Designing a minibinder for a Bacillaceae phosphodiesterase

The target is phosphoribosyl 1,2-cyclic phosphate phosphodiesterase from Bacillaceae.

Target sequence: MKIHLLGSAAAEGVPAIFCRCELCQKAKNLGGKDIRTRTSALVDDNLKIDFPPDTFMHVLREGDKISEFEHLIVTHTHHDHFYPEDIRMRTPGFARNYGDVLNIYGNEKVVERCRETLANELDCFNIAPLQAFTTYEIGGKLITPLKADHKPDEHSFIYFIEKDGKTCLYGHDTGVFPTETFNWLANRIVDIAILDCTNGLIDRKTIHMNIEAVKDTKAKLAEIGVIHENSKVVATHFSHNCGLLHKDLEKLLVPFGIDVAYDGMELTI

Starting binder sequence: GLSDSDLSDAELRRRIENKVGYLGQLVWEMEDEMTPEEAREILRQAEEAASSGDPQAVLDFIDRIIEEAIARRQ

Predicted starting complex, target first:
Amino acid sequence: MKIHLLGSAAAEGVPAIFCRCELCQKAKNLGGKDIRTRTSALVDDNLKIDFPPDTFMHVLREGDKISEFEHLIVTHTHHDHFYPEDIRMRTPGFARNYGDVLNIYGNEKVVERCRETLANELDCFNIAPLQAFTTYEIGGKLITPLKADHKPDEHSFIYFIEKDGKTCLYGHDTGVFPTETFNWLANRIVDIAILDCTNGLIDRKTIHMNIEAVKDTKAKLAEIGVIHENSKVVATHFSHNCGLLHKDLEKLLVPFGIDVAYDGMELTI
Amino acid sequence: GLSDSDLSDAELRRRIENKVGYLGQLVWEMEDEMTPEEAREILRQAEEAASSGDPQAVLDFIDRIIEEAIARRQ
């Protein structure tokens, strides 16, 4: 299983589009891993997790393989994860030879927004709701949406992904996991955990995690036997409000066995 | 976390800016738990406080606003 982290930033990006704070100026000057587009991932080239506005840039940056997915799972409807206006470009008026229908899955709000935005082109798409803690076969993988601590009025998901005995926990956007989500994971093994680290050193662990919550979540997953000594734990979804460059994040996280995501990072299990 | 009492004024001002930014993001993420008028007033109070006074007192005030906004999730 290959996980390709296309973006690694929260809603505003790094540098944030309009921001002239010290972090954003330093990121702009340094480039490289300090430039962070809005978060999404590609799994084995056929399954995309979230569809930010930056999908256009991800295709330009890395080529057509980024746009060849036939399955899209969406965590929730915030625009930095879900930009259906650009999904609309996968229709005969704007594209040729893009293959069969695009399969789109998410919570009921994702489905409603897709049907509204894509109303004139619905035959180009297969759009279906998912339920938390139910396992589906999607793109040759077993996909289980889990409850997140994010928006109370939307059933935001994190995703448990299985293929050929290998497992990935795609664990953002969320604060510290709900008890139900920890209980569900307790009977399972995770080979790669990708965790929300939006808040950096800001002392807040709900809606998003901070560095302390990421460390504590790793420790708890190890304590209950969900992760093993060869499991990878990766922090991502960084806000410009955390005030930390990539090397600063590494200094704070790598000593605890937590890797720091960057745009274009590839993980293979 | 780090103790605020050990920080320079410049570092305290950076932390204030980061927390006001975080509050703005939090209000956006919680848009269904408050009216637009409540959101504007919360942000106005934080921005006004951020431009005044003792940096430590401003941090404490902004933290209280953040806690109150989070409490609305219930």

All structures and binding effects described here are computed, not measured.

Problem: What do E33M in the binder's first helix and R73Y in its third do to the starting design?

Solution: The mutant is predicted to bind better and becomes the working design. The starting binder has no reliable placement, but now M33 rests against target P152 and D153, while Y73 grazes P152. Uncharged side chains may suit the proline ring, though neither mutation can be credited separately.

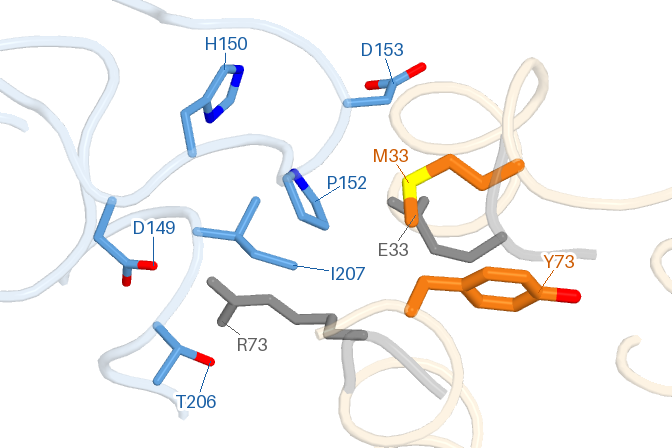
R73Y and E33M near target D149, H150, P152, D153, T206 and I207, with old side chains gray, new ones orange and target residues blue. Each close-up shows one of several predicted models, with close polar atoms joined by dashes; some don't hold up in repeat predictions, and the text doesn't count them.

Problem: How does the binder fare with N18S and E29K, both in helix 1?

Solution: It is predicted to bind worse, so both are dropped. In the working design, N18 lies against target N241, and E29 hydrogen-bonds to target H208 and, through its backbone, H78. The mutant cannot be placed with confidence. Reversing the charge beside the histidines may be responsible, as may shortening residue 18.

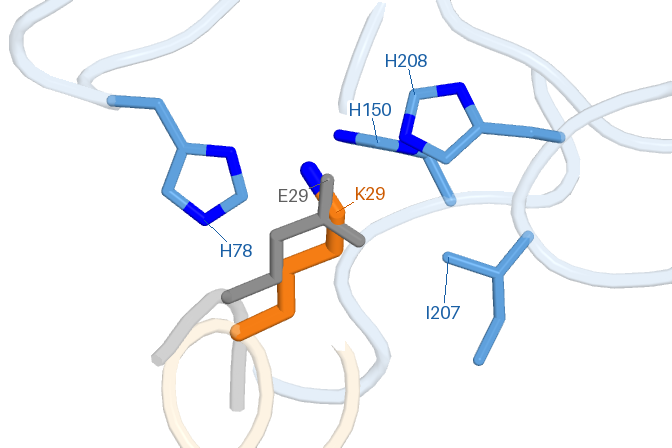
E29K with target H78, H150, I207 and H208.

Problem: What if two binder glutamates lose their charge, through E29I and, in helix 3, E67Q?

Solution: The modelled interface deteriorates sharply, and the working design stands. Isoleucine cannot reproduce E29's hydrogen bond to target H208, and glutamine cannot keep E67's salt bridge with target R204. Either loss could explain why no dependable binding position emerges.

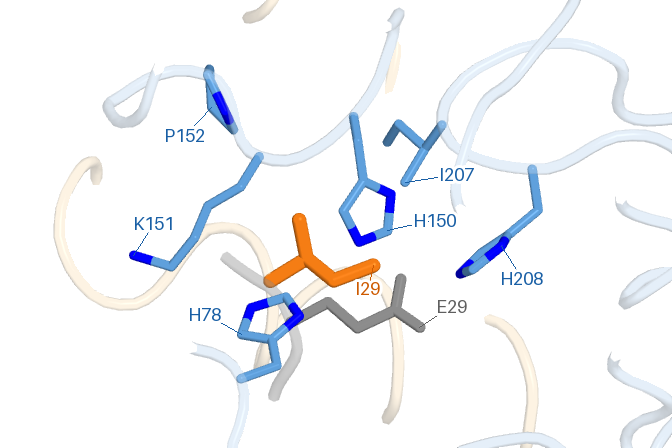
E29I with target H78, H150, K151, P152, I207 and H208.

Problem: Does A50K, in binder helix 2, make a difference?

Solution: Predicted binding is about the same, and A50 stays. Neither alanine nor lysine makes lasting contact with the target here. Elsewhere, binder Q74 gains a hydrogen bond to target D149, while binder R14 loses a salt bridge with target E22.

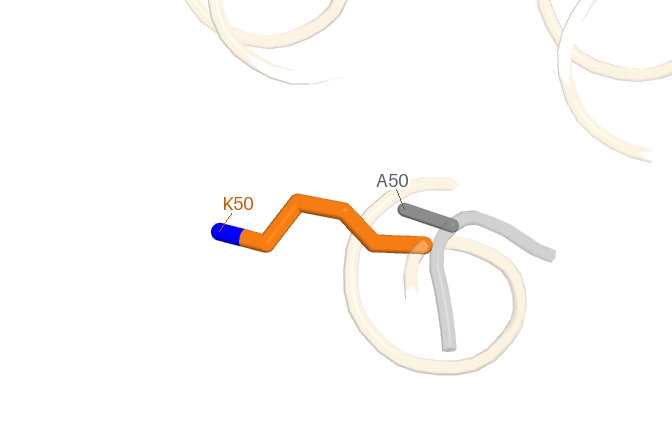
A50K, with no target residue close enough to draw.

Problem: What follows from changing two binder tyrosines, with Y22W and Y73Q?

Solution: This mutant is predicted to bind far worse and is set aside. Y22 had been lying against target I202 and R204, with Y73 just reaching P152, and now the binder's placement is uncertain. Tryptophan may be too bulky at 22, or the ring at 73 may matter more than its light contact suggests.

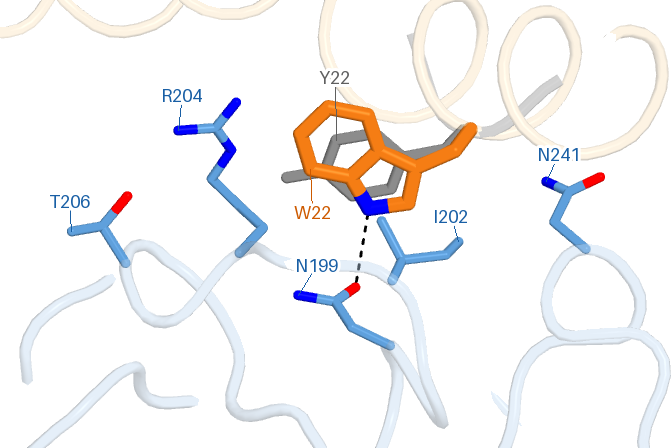
Y22W with target N199, I202, R204, T206 and N241.

Problem: How do the neighboring helix 1 mutations D32N and M33F play out?

Solution: The modelled interface is about as good as before, and neither is kept. Binder D32 forms a salt bridge with target K151 but sits near the like-charged D153. N32 exchanges both for packing and a hydrogen bond with D153, plausibly an even trade. F33 covers target P152 and D153, as methionine does.

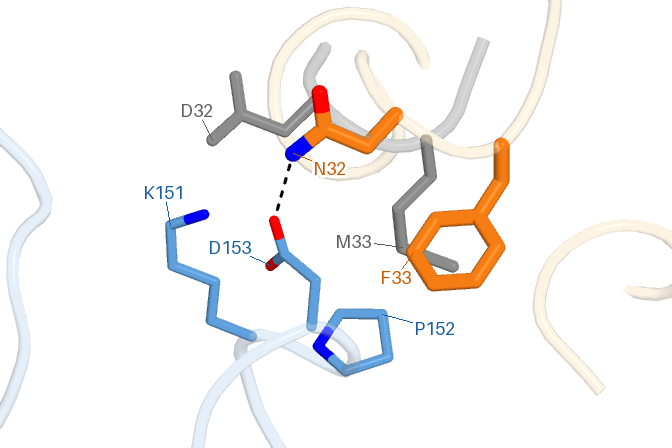
D32N and M33F with target K151, P152 and D153.

Problem: What comes of Q25Y in helix 1 together with R44E in helix 2?

Solution: Predicted binding hardly moves, so the working design is unchanged. Binder Q25's hydrogen bond to target S239 gives way to a tyrosine that contacts target A10, A11, E12 and T198 and hydrogen-bonds to A11's backbone, which may compensate. Binder Y22 also reaches target N199, while binder E29 nears the negative target D173. Residue 44 has no steady contact in either form.

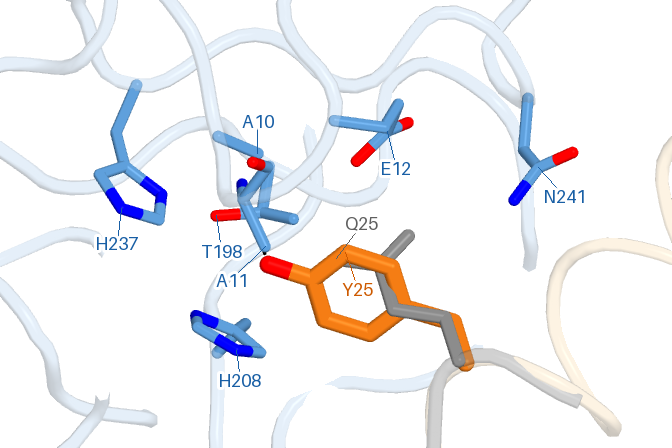
Q25Y with target A10, A11, E12, T198, H208, H237 and N241.

Problem: What happens when Y22E adds a charge to binder helix 1 and E29L removes one?

Solution: The modelled interface deteriorates badly, and both are discarded. No convincing bound arrangement remains. Glutamate lacks the broad ring that Y22 lays against target I202 and R204, while leucine's side chain cannot hydrogen-bond to target H208. Both changes may contribute.

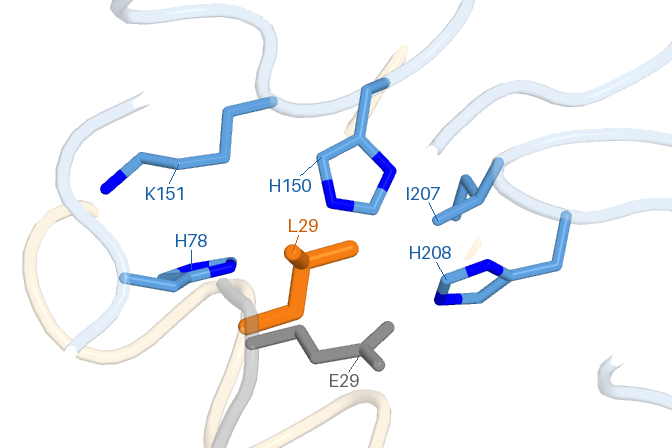
E29L with target H78, H150, K151, I207 and H208.

Problem: E67D shortens an acidic side chain in helix 3 by one carbon. Does that matter?

Solution: Yes, the mutant is predicted to bind better and becomes the working design. The salt bridge with target R204 survives. Elsewhere, binder K19 gains a salt bridge with target D203 and binder Y22 meets target N199, although binder D63 now lies near the like-charged D203. The shorter link may seat the binder more favorably against this loop.

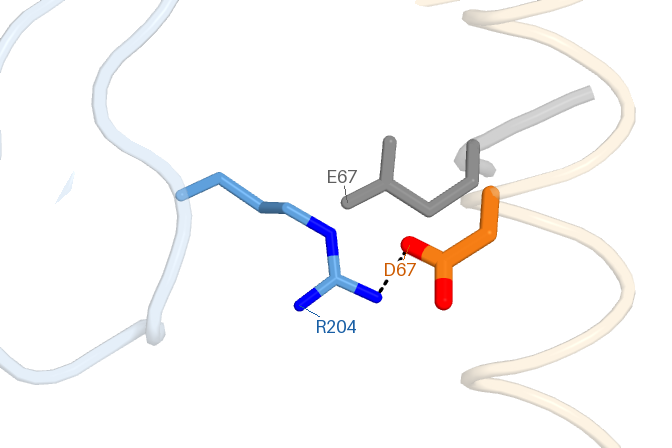
E67D with target R204.

Problem: How does the binder respond to R14K and W28T in helix 1, plus D63T in helix 3?

Solution: It is predicted to bind much worse, and none is retained. Beforehand, binder R14 pairs with target E22, W28 leans on target A11, H78 and H79, and D63 forms a salt bridge with target R204. Afterward, the binder has no trustworthy placement. Losing tryptophan's large surface is a plausible cause, but it is not tested alone.

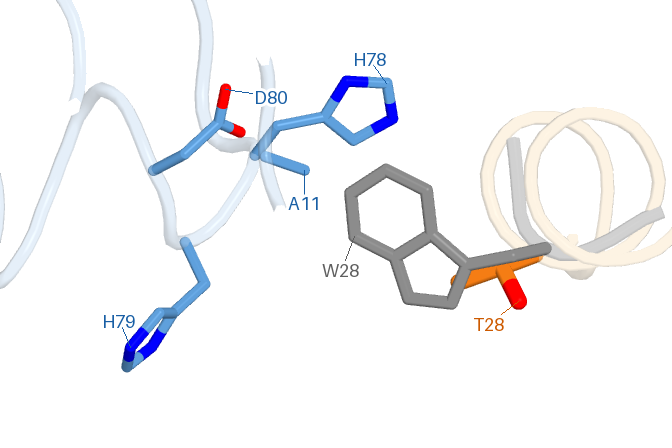
W28T with target A11, H78, H79 and D80.

Problem: What about M33E, which restores the starting glutamate, combined with D63Q?

Solution: Predicted binding is far worse, leaving the working design as it was. The mutations put a charge where M33 meets target P152 and remove the one that pairs D63 with target R204. The mutant's position is too uncertain for its contacts to explain the result.

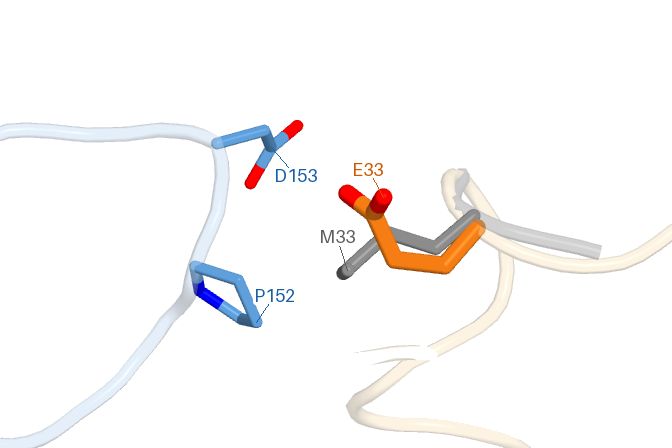
M33E with target P152 and D153.

Problem: Where do G21N and E29D, both in helix 1, take the design?

Solution: The modelled interface deteriorates severely, so neither goes forward. Binder G21 makes a backbone hydrogen bond to target N241, a close approach that a side chain might obstruct. Aspartate keeps E29's charge but may fall short of target H208. With no reliable mutant complex, both explanations remain conjecture.

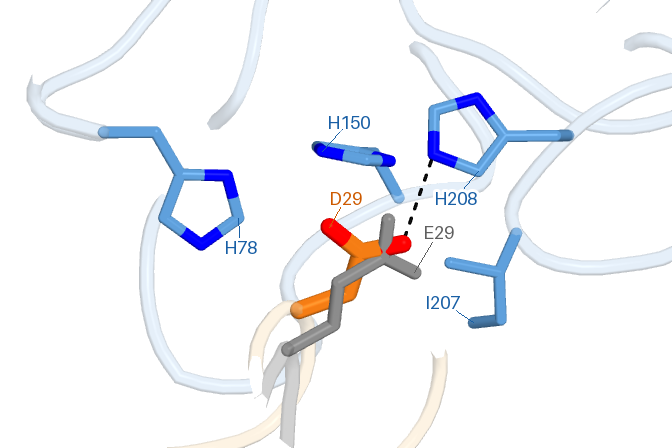
E29D with target H78, H150, I207 and H208.

Problem: What is the effect of K19Y and M30L in helix 1, along with D63Q?

Solution: The modelled interface improves, and all three join the working design. Y19 gives up lysine's salt bridge with target D203 but escapes its like-charge encounter with R204, resting on target I202 and hydrogen-bonding to D203's backbone. L30 fits against target P152 and I207, where methionine only brushed I207.

Q63 keeps a backbone hydrogen bond to target R204, shedding both the salt bridge and the negative charge near D203. Binder W28 loses touch with target H79, while binder Q74 gains a hydrogen bond to target T206. Fuller packing and less repulsion may account for the gain. D63Q also appeared in a much poorer mutant, so its companions seem to matter.

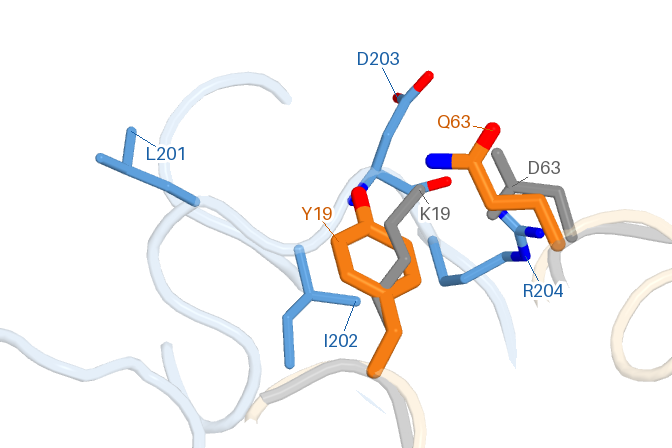
K19Y and D63Q with target L201, I202, D203 and R204.

Problem: How does M33E fare on this working design, paired with I70L in helix 3?

Solution: The pair is predicted to bind better and is carried forward. E33 still lies on target P152, though its charge is near D153. L70 lightly touches target I207 as well as R204 and T206, which isoleucine already skimmed, and binder Q63 adds a hydrogen bond to R204. These small shifts do not clearly explain the gain, but E33 and Q63 can evidently coexist in this setting.

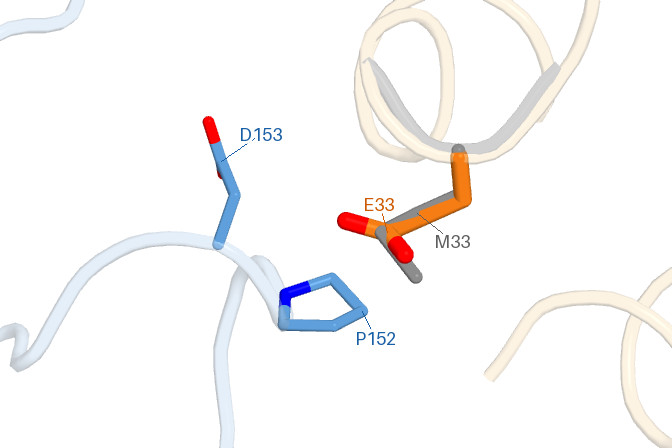
M33E with target P152 and D153.

Problem: What does Q25M, in helix 1, do on its own?

Solution: The mutant is predicted to bind far worse, so Q25 stays. Glutamine hydrogen-bonds to target E12 and S239, whereas methionine merely rests against T198. Binder Q74 also loses its contacts with target T206 and I207. Since the earlier tyrosine made its own hydrogen bond and was tolerated, this site appears to need a hydrogen-bonding side chain.

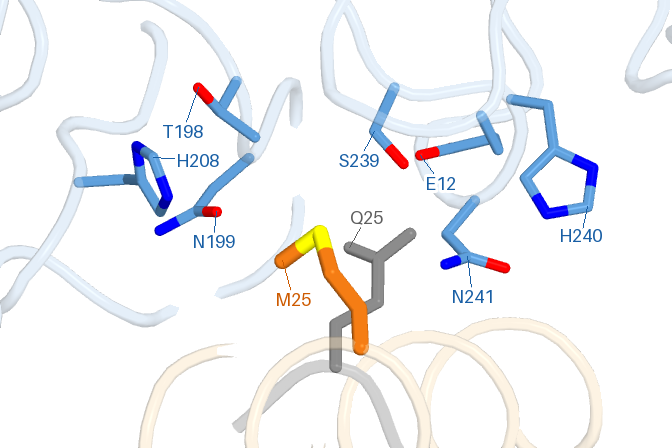
Q25M with target E12, T198, N199, H208, S239, H240 and N241.

Problem: What results from D32S, I42F and V58A, one in each binder helix?

Solution: The modelled interface improves, and all three are kept. S32 stays against target D153 without aspartate's repulsion, at the cost of the salt bridge with K151. Binder Y73 gains packing and a hydrogen bond with target D149, and L70 settles onto target R204, while hydrogen bonds from binder E29 to target H150 and binder Q74 to target T206 disappear.

Residues 42 and 58 make no steady target contact before or after, but could alter how the helices sit. The earlier D32N mutant also removed the charge without a gain, so neutrality alone may not be the explanation.

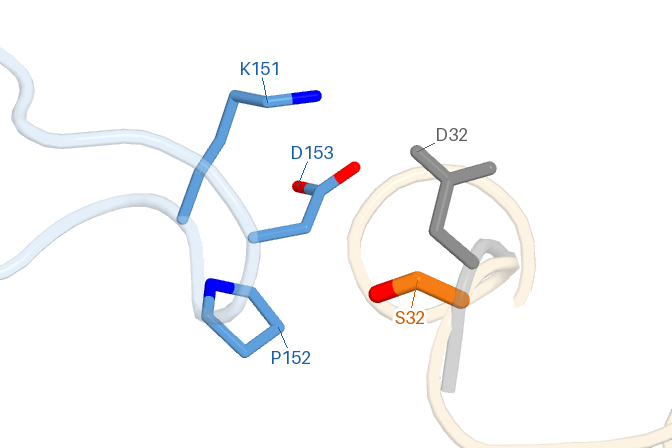
D32S with target K151, P152 and D153.

This last mutant is the best design overall and is predicted to bind far better than the start, with a confidently modelled interface. It carries K19Y, M30L, D32S, I42F, V58A, D63Q, E67D, I70L and R73Y, with position 33 back at glutamate.

Final binder sequence: GLSDSDLSDAELRRRIENYVGYLGQLVWELESEMTPEEAREFLRQAEEAASSGDPQAALDFIQRIIDEALARYQ

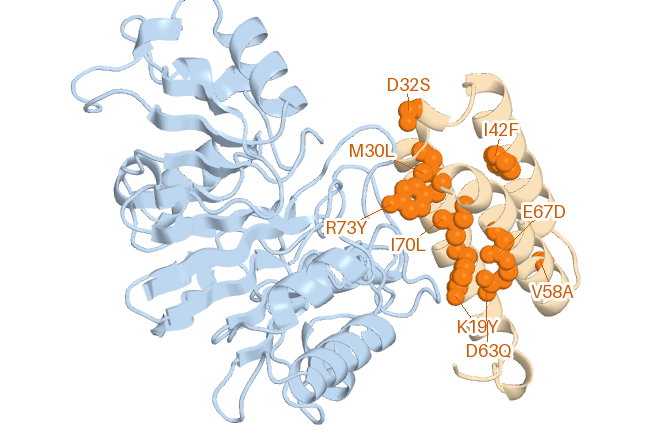
The final complex, with the target pale blue, the binder pale orange and side chains that differ from the start as orange spheres.

The predictions favor a binder that lays helices 1 and 3 across the target's loops. On helix 1, the clearest preference is for a hydrogen-bonding side chain at 25, where glutamine reaches target E12. Glutamate at 29, bonded to target H208, also appears important: every mutant replacing it fares worse, although each has another mutation too. Around these, the favored design sets aromatic Y19 and Y22 against target I202 and its neighbors, W28 against target A11 and H78, and nonpolar L30 against target P152 and I207. Binder N18 and the small G21 meet target N241.

On helix 3, the predictions favor a short acid at 67 to pair with target R204, supported by polar Q63 and nonpolar I66 and L70, plus a tyrosine at 73 that both packs and hydrogen-bonds at target D149 and H150. They argue against methionine at 25 and, less directly, against enlarging G21 or replacing Y22, W28 or E29. Neutral residues at 32 and 63 suit the best model, perhaps because they avoid repelling target D153 and D203, but their predicted value depends on the rest of the binder.